A binder for this site had to meet two kinds of chemistry at once. The target, an EF-hand domain-containing protein from Stentor coeruleus, offered helices lined with methionine, leucine and isoleucine, interspersed with glutamate, aspartate and lysine. Oily side chains favor burial, while charged ones give up water reluctantly unless a polar partner takes its place.

The target sequence was: MDNFTPEEIQQFNDINKALERGDLTRVNELFNLIDRNHNGTIESSEIKLMMEHMLGESASDEEVAGIILELDTNKNGVIDINEFIYLMKDKYGSN

The starting binder, a nanobody, was: QVQLQESGGGLVQAGGSLRLSCAKSGRASLIYAMGWFRQAPGKEREFVAAIRLYSGKTNYADSVKGRFTILRDKGMNTAYLQMNSLEPEDTAVYYCAARGLFAPRPERFDFWGQGTQVTVSS

The predicted pose of the binder on its target:
């Protein structure tokens, strides 16, 4: 399991501050930070890693699977960049 | 954006029961936990209970264990707080809160309701 470095944690926090201000210009950067194997998708293991290291919460495989199922709008079993951008705009965007 | 709407507060006699509800609305697919906090006059806001929406795992403050139960609906849009054996010290404004994926860690909960008053008379 690859852990986030202190620099990556700082990057995550900086991007989240921008998102809270409504600044979506760094969404691709956030995707790449979470996509640890850089295959262009976010998989269940990467969500689990983010929850454990960025949110400070342990997460069961069952919980992560449920989250992926909710987020995976095109039903391909992973979250691609387009789905991620949509979700970030929905969560943080004003319109 | 995520919005939280609370209901179910009110006045109850000691020993009585209330059920609080909190509905999330908007595109809230990134919310994985909901919970309740409370704030009595002159005190800091304190944690009451939380539930993980996709696992059902719960966590409670010691002061409410055995008396309060947090529940979720199957649609993952509503959390409930069943409050039994209420005591005057449970009197507070109760706030619904939600935690989303990718949230800043310093805040722990990203979204908050407006609060609902619970008053327990002796």
């Amino acid at each position: 399991m690859d852990n986030f470095t202190p620099e990556e944690i700082q990057q995550f926090n900086d991007i989240n501050k921008a998102l809270e201000r409504g600044d979506l210009t760094r969404v691709n950067e956030l995707f790449n930070l979470i996509d640890r194997n850089h295959n262009g998708t976010i998989e269940s293991s990467e969500i689990k890693l983010m929850m454990e290291h960025m949110l400070g919460e342990s997460a069961s495989d069952e919980e992560v699977a449920g989250i992926i199922l909710e987020l995976d709008t095109n039903k391909n079993g992973v979250i691609d960049i387009n789905e991620f951008i949509y979700l970030m705009k929905d969560k943080y965007g004003s319109n | 954006q995520v919005q939280l709407q609370e209901s179910g507060g009110g006045l109850v006699q000691a020993g009585g029961s209330l059920r609080l509800s909190c509905a999330k609305s908007g595109r809230a697919s990134l919310i994985y936990a909901m919970g309740w906090f409370r704030q009595a006059p002159g005190k800091e806001r304190e944690f009451v209970a939380a539930i993980r929406l996709y696992s059902g795992k719960t966590n409670y403050a010691d002061s409410v264990k055995g008396r309060f139960t947090i529940l979720r609906d199957k649609g993952m849009n509503t959390a409930y707080l069943q409050m039994n054996s209420l005591e005057p010290e449970d009197t507070a404004v109760y706030y619904c809160a939600a935690r989303g994926l990718f949230a800043p860690r310093p805040e722990r909960f990203d979204f908050w309701g407006q609060g609902t008053q619970v008053t327990v008379s002796s």

Residues are numbered sequentially along each chain, without an antibody numbering scheme. All structures and verdicts here came from computation, and no affinity was measured. Each trial was built on and compared with the working design, the best so far.

The first trial, Y32F, removed the hydroxyl from the nanobody's Tyr32, a CDR1 residue resting against the target's Met51 and Leu55. The modelled interface was essentially unchanged, and the starting sequence remained the working design. Phenylalanine kept those contacts and also reached the target's Glu57, suggesting that the ring did most of the work at this stage.

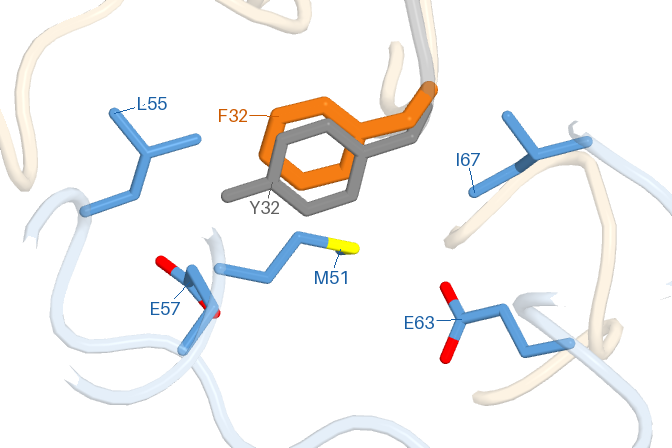
Y32F near the target's Met51, Leu55 and Glu57, with the old side chain in gray, the new one in orange and target residues in blue. In every panel, a dashed line is a polar contact in that particular model; the text goes by what most predictions agree on, which may be fewer bonds.

Trial 2 made two substitutions in CDR3, L101F/D110S. Leu101 lay against the target's Met50 and Met51 and hydrogen-bonded to Lys91 through its backbone, while Asp110 had no consistent partner. The pair was predicted to be damaging and was dropped. Phe101 additionally reached the target's Ile47, but the backbone bond disappeared and the nanobody shifted. The ring may have been too bulky, although a cost from Ser110, which also lacked a steady partner, could not be excluded.

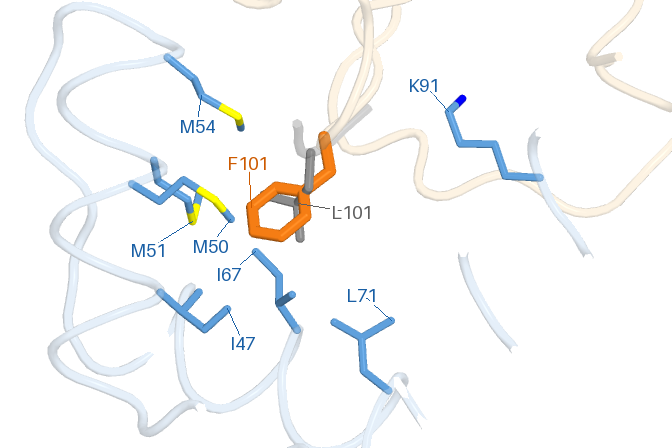
L101F beside the target's Ile47, Met50, Met51 and Lys91.

R105F came next. In CDR3, Arg105 lay along the target's Met54 and Leu55 and hydrogen-bonded to their backbone. With this substitution the modelled interface deteriorated. No reliable placement of the nanobody emerged, so there were no new contacts to read. Phenylalanine has neither a charge nor a side-chain hydrogen-bond donor, and either absence might have mattered.

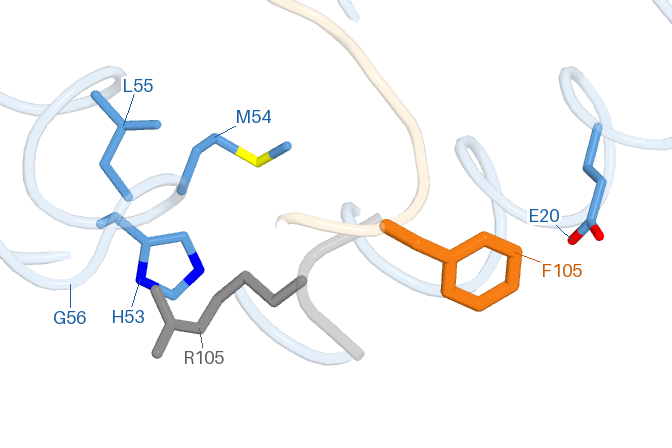
R105F with the target's Glu20, Met54 and Leu55.

In trial 4, L30Y replaced a CDR1 leucine that touched the target's Leu71, Leu87 and Lys91. The modelled interface improved, and Tyr30 entered the working design. It lay against the target's Asp90 and Lys91 and hydrogen-bonded to Asp90, while the nanobody's Gln1 formed bonds to the same pair. Tyrosine plausibly suited this boundary between oily and charged surface, since its ring can cover the hydrocarbon stem of a lysine while its hydroxyl meets a carboxylate.

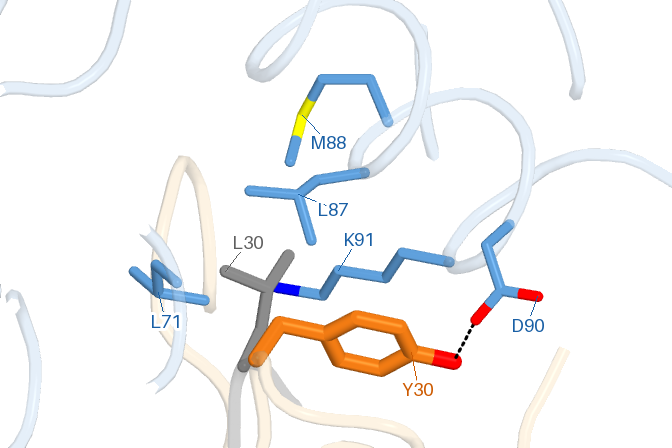
L30Y among the target's Leu71, Leu87, Asp90 and Lys91.

Trial 5 tested P104G in CDR3, where the proline now touched the target's Phe12 and Leu55 and made a backbone hydrogen bond to Asn16. This substitution was predicted to be advantageous and was carried forward. Glycine gave up the side-chain contacts but kept the bond to Asn16, and the backbones of the nanobody's Gly100 and Ala103 gained bonds to the target's Lys91. Removing proline's rigid ring probably let the loop settle into a better shape.

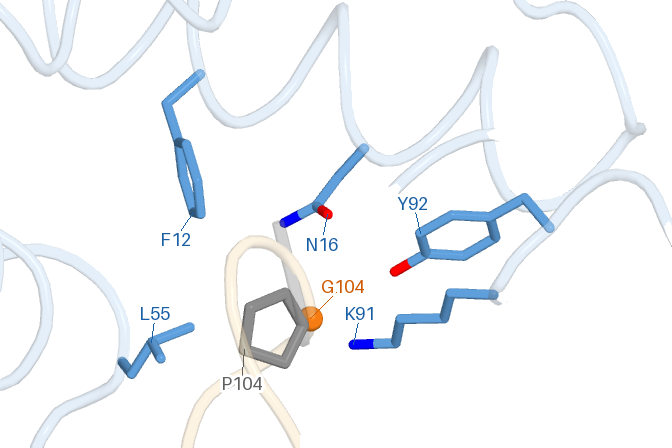
P104G near the target's Phe12, Asn16, Leu55 and Lys91.

Y32K returned to the nanobody's Tyr32, which by then contacted the target's Met51, Leu55, Glu57 and Ile67 and hydrogen-bonded to Glu57. The modelled interface deteriorated sharply, and the complex could not be positioned with confidence. Although lysine could in principle pair with the glutamate, a flexible, charged chain was probably a poor replacement for a flat ring among mostly oily neighbors.

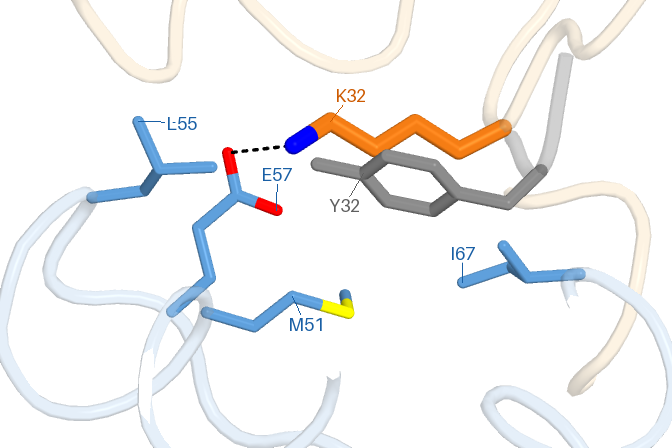
Y32K with the target's Met51, Leu55, Glu57 and Ile67.

Trial 7 combined R27V/Y54H. Arg27, in CDR1, touched the target's Tyr86 and Asp90, while Tyr54, in CDR2, spread across Glu63, Gly66, Ile67 and Glu70. Together the substitutions improved the modelled interface, and both joined the working design. Val27 kept the arginine's partners. His54 stayed against the target's Gly66 and Ile67 and hydrogen-bonded to Glu70, and the nanobody's Tyr30 gained contact with Leu87. A compact polar ring may have suited the acidic surface, but neither substitution was tested alone, so the credit could not be divided.

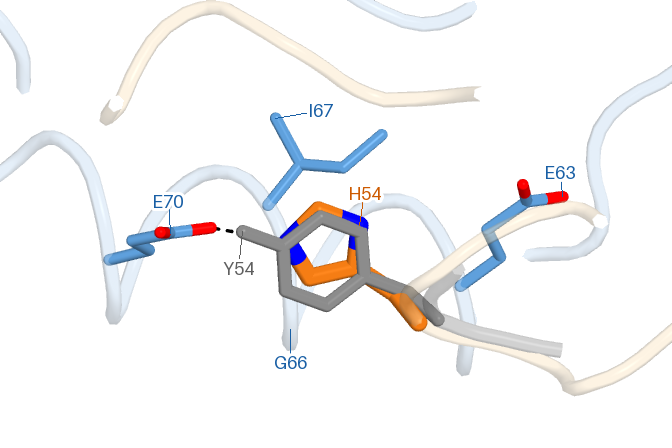
Y54H beside the target's Glu63, Gly66, Ile67 and Glu70.

In trial 8, Y32L put an aliphatic side chain in place of the tyrosine that touched the target's Met51 and Leu55 and bonded to Glu57. It was predicted to be severely damaging. Leucine retained Met51 and Leu55 but lost Glu57. The nanobody's Lys57 picked up that glutamate, while its Gln1 and Val27 lost contacts around the target's Asp90. Hydrophobicity alone was apparently insufficient, and the ring may have helped to seat the neighboring residues.

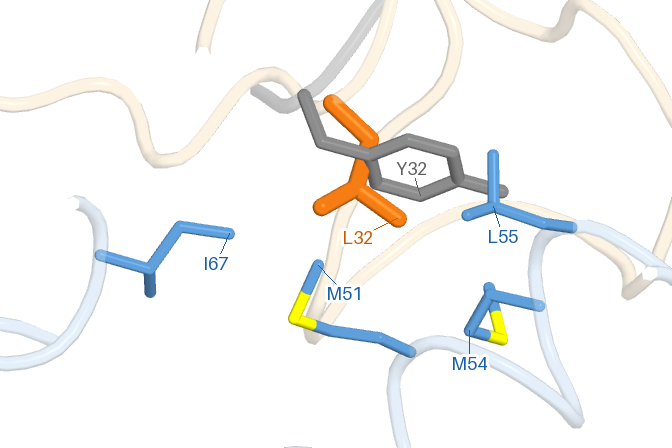
Y32L near the target's Met51, Met54, Leu55 and Ile67, with the old binder superimposed on the new pose.

G100K added a side chain to the nanobody's Gly100, a CDR3 residue whose backbone hydrogen-bonded to the target's Lys91. The modelled interface deteriorated badly, leaving no dependable docking arrangement. A lysine may have crowded this close backbone approach, and it could also have brought like charges together.

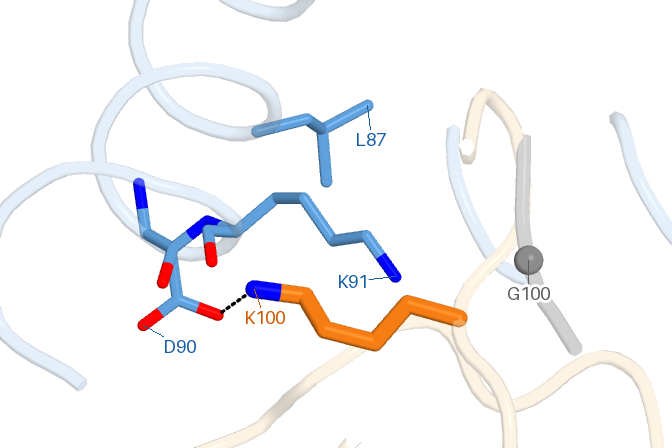
G100K with the target's Leu87, Asp90 and Lys91.

Trial 10, R99L/G100L, changed that glycine along with the nanobody's Arg99, which formed a salt bridge with the target's Glu57 and a hydrogen bond to the backbone of Leu55. The prediction was of heavy damage, again without a trustworthy pose. Leucine could reproduce neither of the arginine's polar interactions, and it put bulk at position 100, as lysine had. Either change could have been responsible.

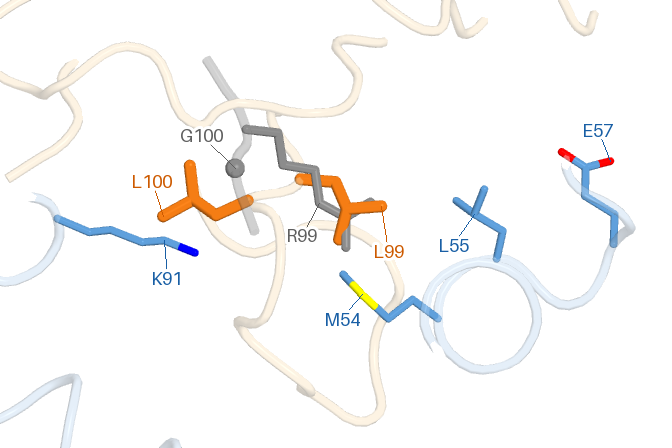
R99L/G100L with the target's Met54, Leu55, Glu57 and Lys91.

R105K exchanged one basic residue for another. In the working design, the nanobody's Arg105 now formed a salt bridge with the target's Glu20. Lysine was predicted to be tolerated, with no clear gain, so arginine stayed. The salt bridge survived. Set beside the earlier phenylalanine, this suggested that a positively charged, hydrogen-bonding tip mattered more than its exact shape.

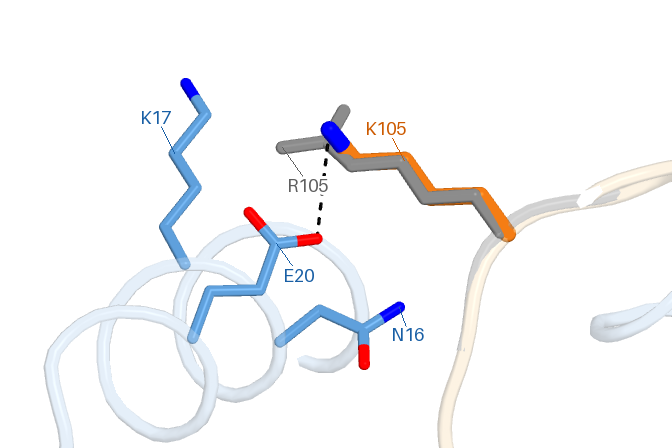
R105K near the target's Asn16, Lys17 and Glu20.

Trial 12 introduced G104I at the CDR3 glycine whose backbone bonded to the target's Asn16. The modelled interface deteriorated greatly. Isoleucine touched the target's Phe12 and Asn16, but the backbone bond vanished, and the nanobody's neighboring Ala103 lost both its contact with Phe12 and its bond to Lys91. The branched side chain seemed to gain its own contacts at the expense of the loop's fit.

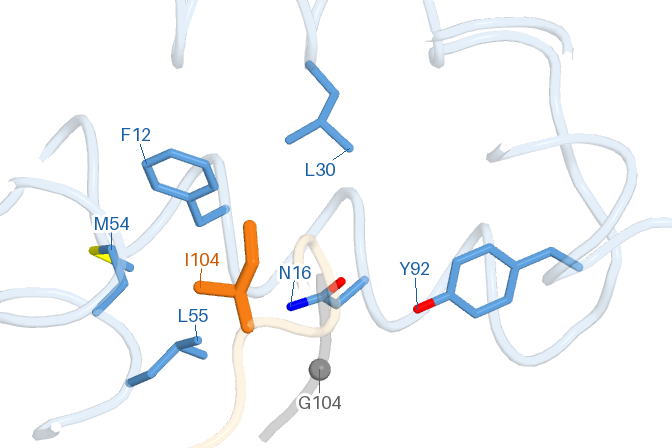
G104I among the target's Phe12, Asn16, Met54, Leu55 and Tyr92.

I31K altered a CDR1 isoleucine that only grazed the target's Glu70. This was predicted to be highly damaging. Lysine lay against Glu70 without forming a salt bridge, while the nanobody's Gln1, Val27 and Tyr30 lost interactions with the target's Asp90, Tyr86 and Leu87, respectively. Other contacts appeared, and the balance did not readily explain so large a decline. Ile31 may have supported the shape of its own loop.

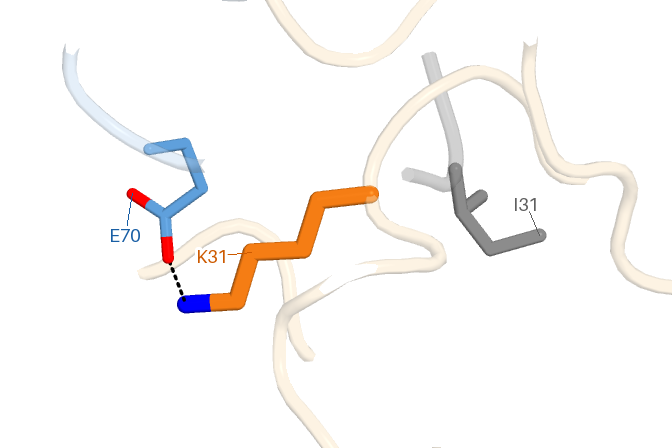
I31K beside the target's Glu70.

In trial 14, Y32I replaced the nanobody's tyrosine lying against the target's Met51, Leu55 and Glu57. A steep deterioration of the modelled interface followed. Like leucine, isoleucine kept Met51 and Leu55 and lost Glu57. The nanobody also shifted, and its Tyr30 lost the hydrogen bond to the target's Asp90. Of the replacements tried here, only phenylalanine had been tolerated, albeit in the starting design, which pointed to a need for an aromatic ring.

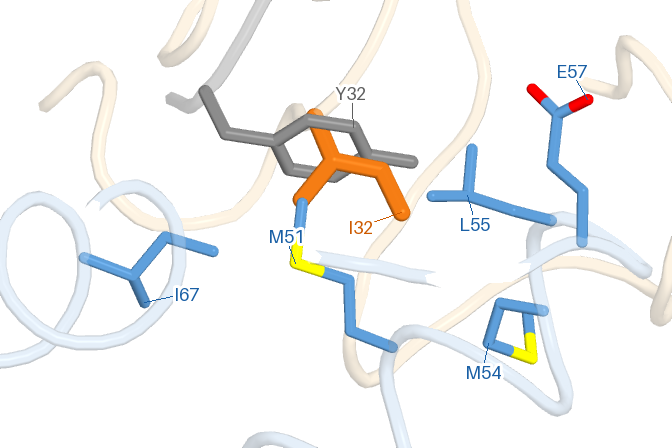
Y32I near the target's Met51, Leu55, Glu57 and Ile67.

G104F placed a large ring at the nanobody's Gly104, which held the target's Asn16 through its backbone. The substitution was predicted to be very damaging. Phenylalanine reached the target's Phe12, Asn13, Asn16 and Met54, yet the bond to Asn16 was gone, as were those from the nanobody's Ala103 to Lys91 and Tyr92. Broader side-chain contact apparently could not repay the disturbed backbone.

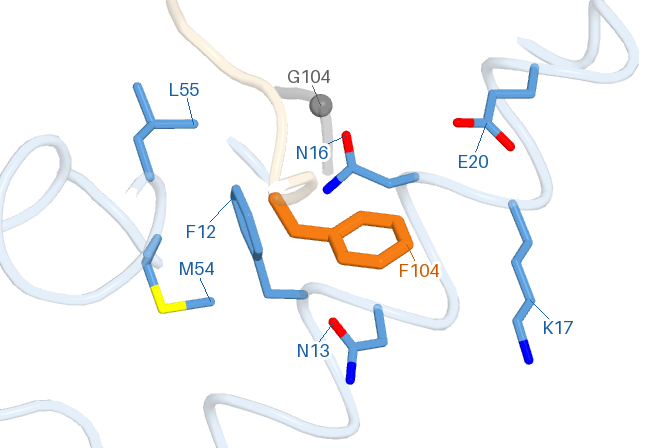
G104F among the target's Phe12, Asn13, Asn16 and Met54.

Trial 16 paired G104S/F111M in CDR3, changing the glycine bonded to the target's Asn16 and a phenylalanine resting on Lys91. The modelled interface deteriorated substantially. Ser104 bonded to Lys91 instead of Asn16, Met111 only brushed that lysine, and the nanobody's Gly100 and Ala103 lost their backbone bonds to it. The pattern resembled the other replacements of Gly104, hinting that even serine disturbed the loop, though losing the ring at position 111 may also have contributed.

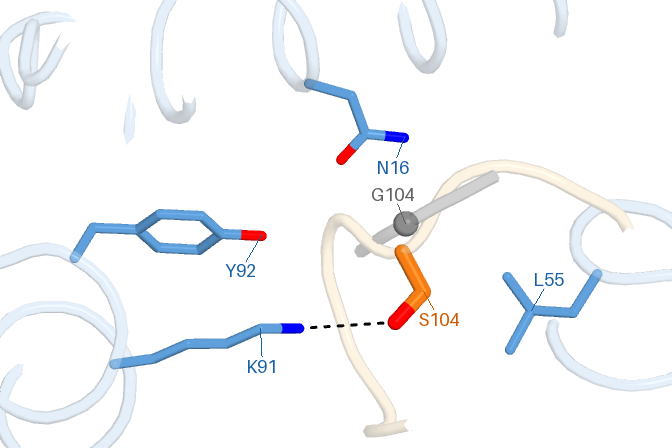
G104S with the target's Asn16, Leu55, Lys91 and Tyr92.

The best design was therefore the one from trial 7, carrying R27V/L30Y/Y54H/P104G. Its interface was confidently modelled and was predicted to be far better than that of the start.

Its sequence was: QVQLQESGGGLVQAGGSLRLSCAKSGVASYIYAMGWFRQAPGKEREFVAAIRLHSGKTNYADSVKGRFTILRDKGMNTAYLQMNSLEPEDTAVYYCAARGLFAGRPERFDFWGQGTQVTVSS

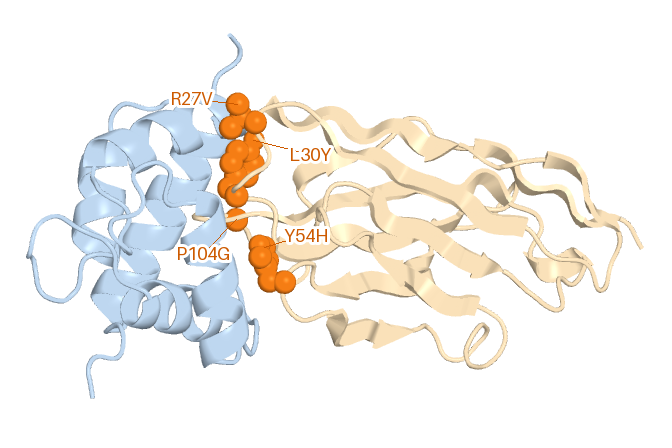
The final complex, with the target in pale blue, the nanobody in pale orange and side chains that differ from the start as orange spheres.

For this target, the predictions favored a hydrophobic CDR3 tip held in place by backbone hydrogen bonds. The nanobody's Leu101 covered the target's Met50 and Met51, and Phe102, which was never varied, sat among Ile34, Ile47, Met50, Leu71, Phe84 and Met88. Glycine was preferred at nanobody positions 100 and 104, where it probably let the loop's backbone reach the target's Asn16, Lys91 and Tyr92.

Around that tip, the models favored an aromatic ring at nanobody position 32 against the target's Met51 and Leu55, tyrosine at 30 for Asp90 and Lys91, and arginine or lysine at 105 for Glu20. The nanobody's Arg52 and Arg99 supplied salt bridges to the acidic patch around the target's Glu57, while Val27 and His54 were supported only as a pair. The predictions argued against bulk at either glycine, against non-aromatic residues at 32, and against adding lysine at 31 or 32 merely because a target glutamate lay nearby.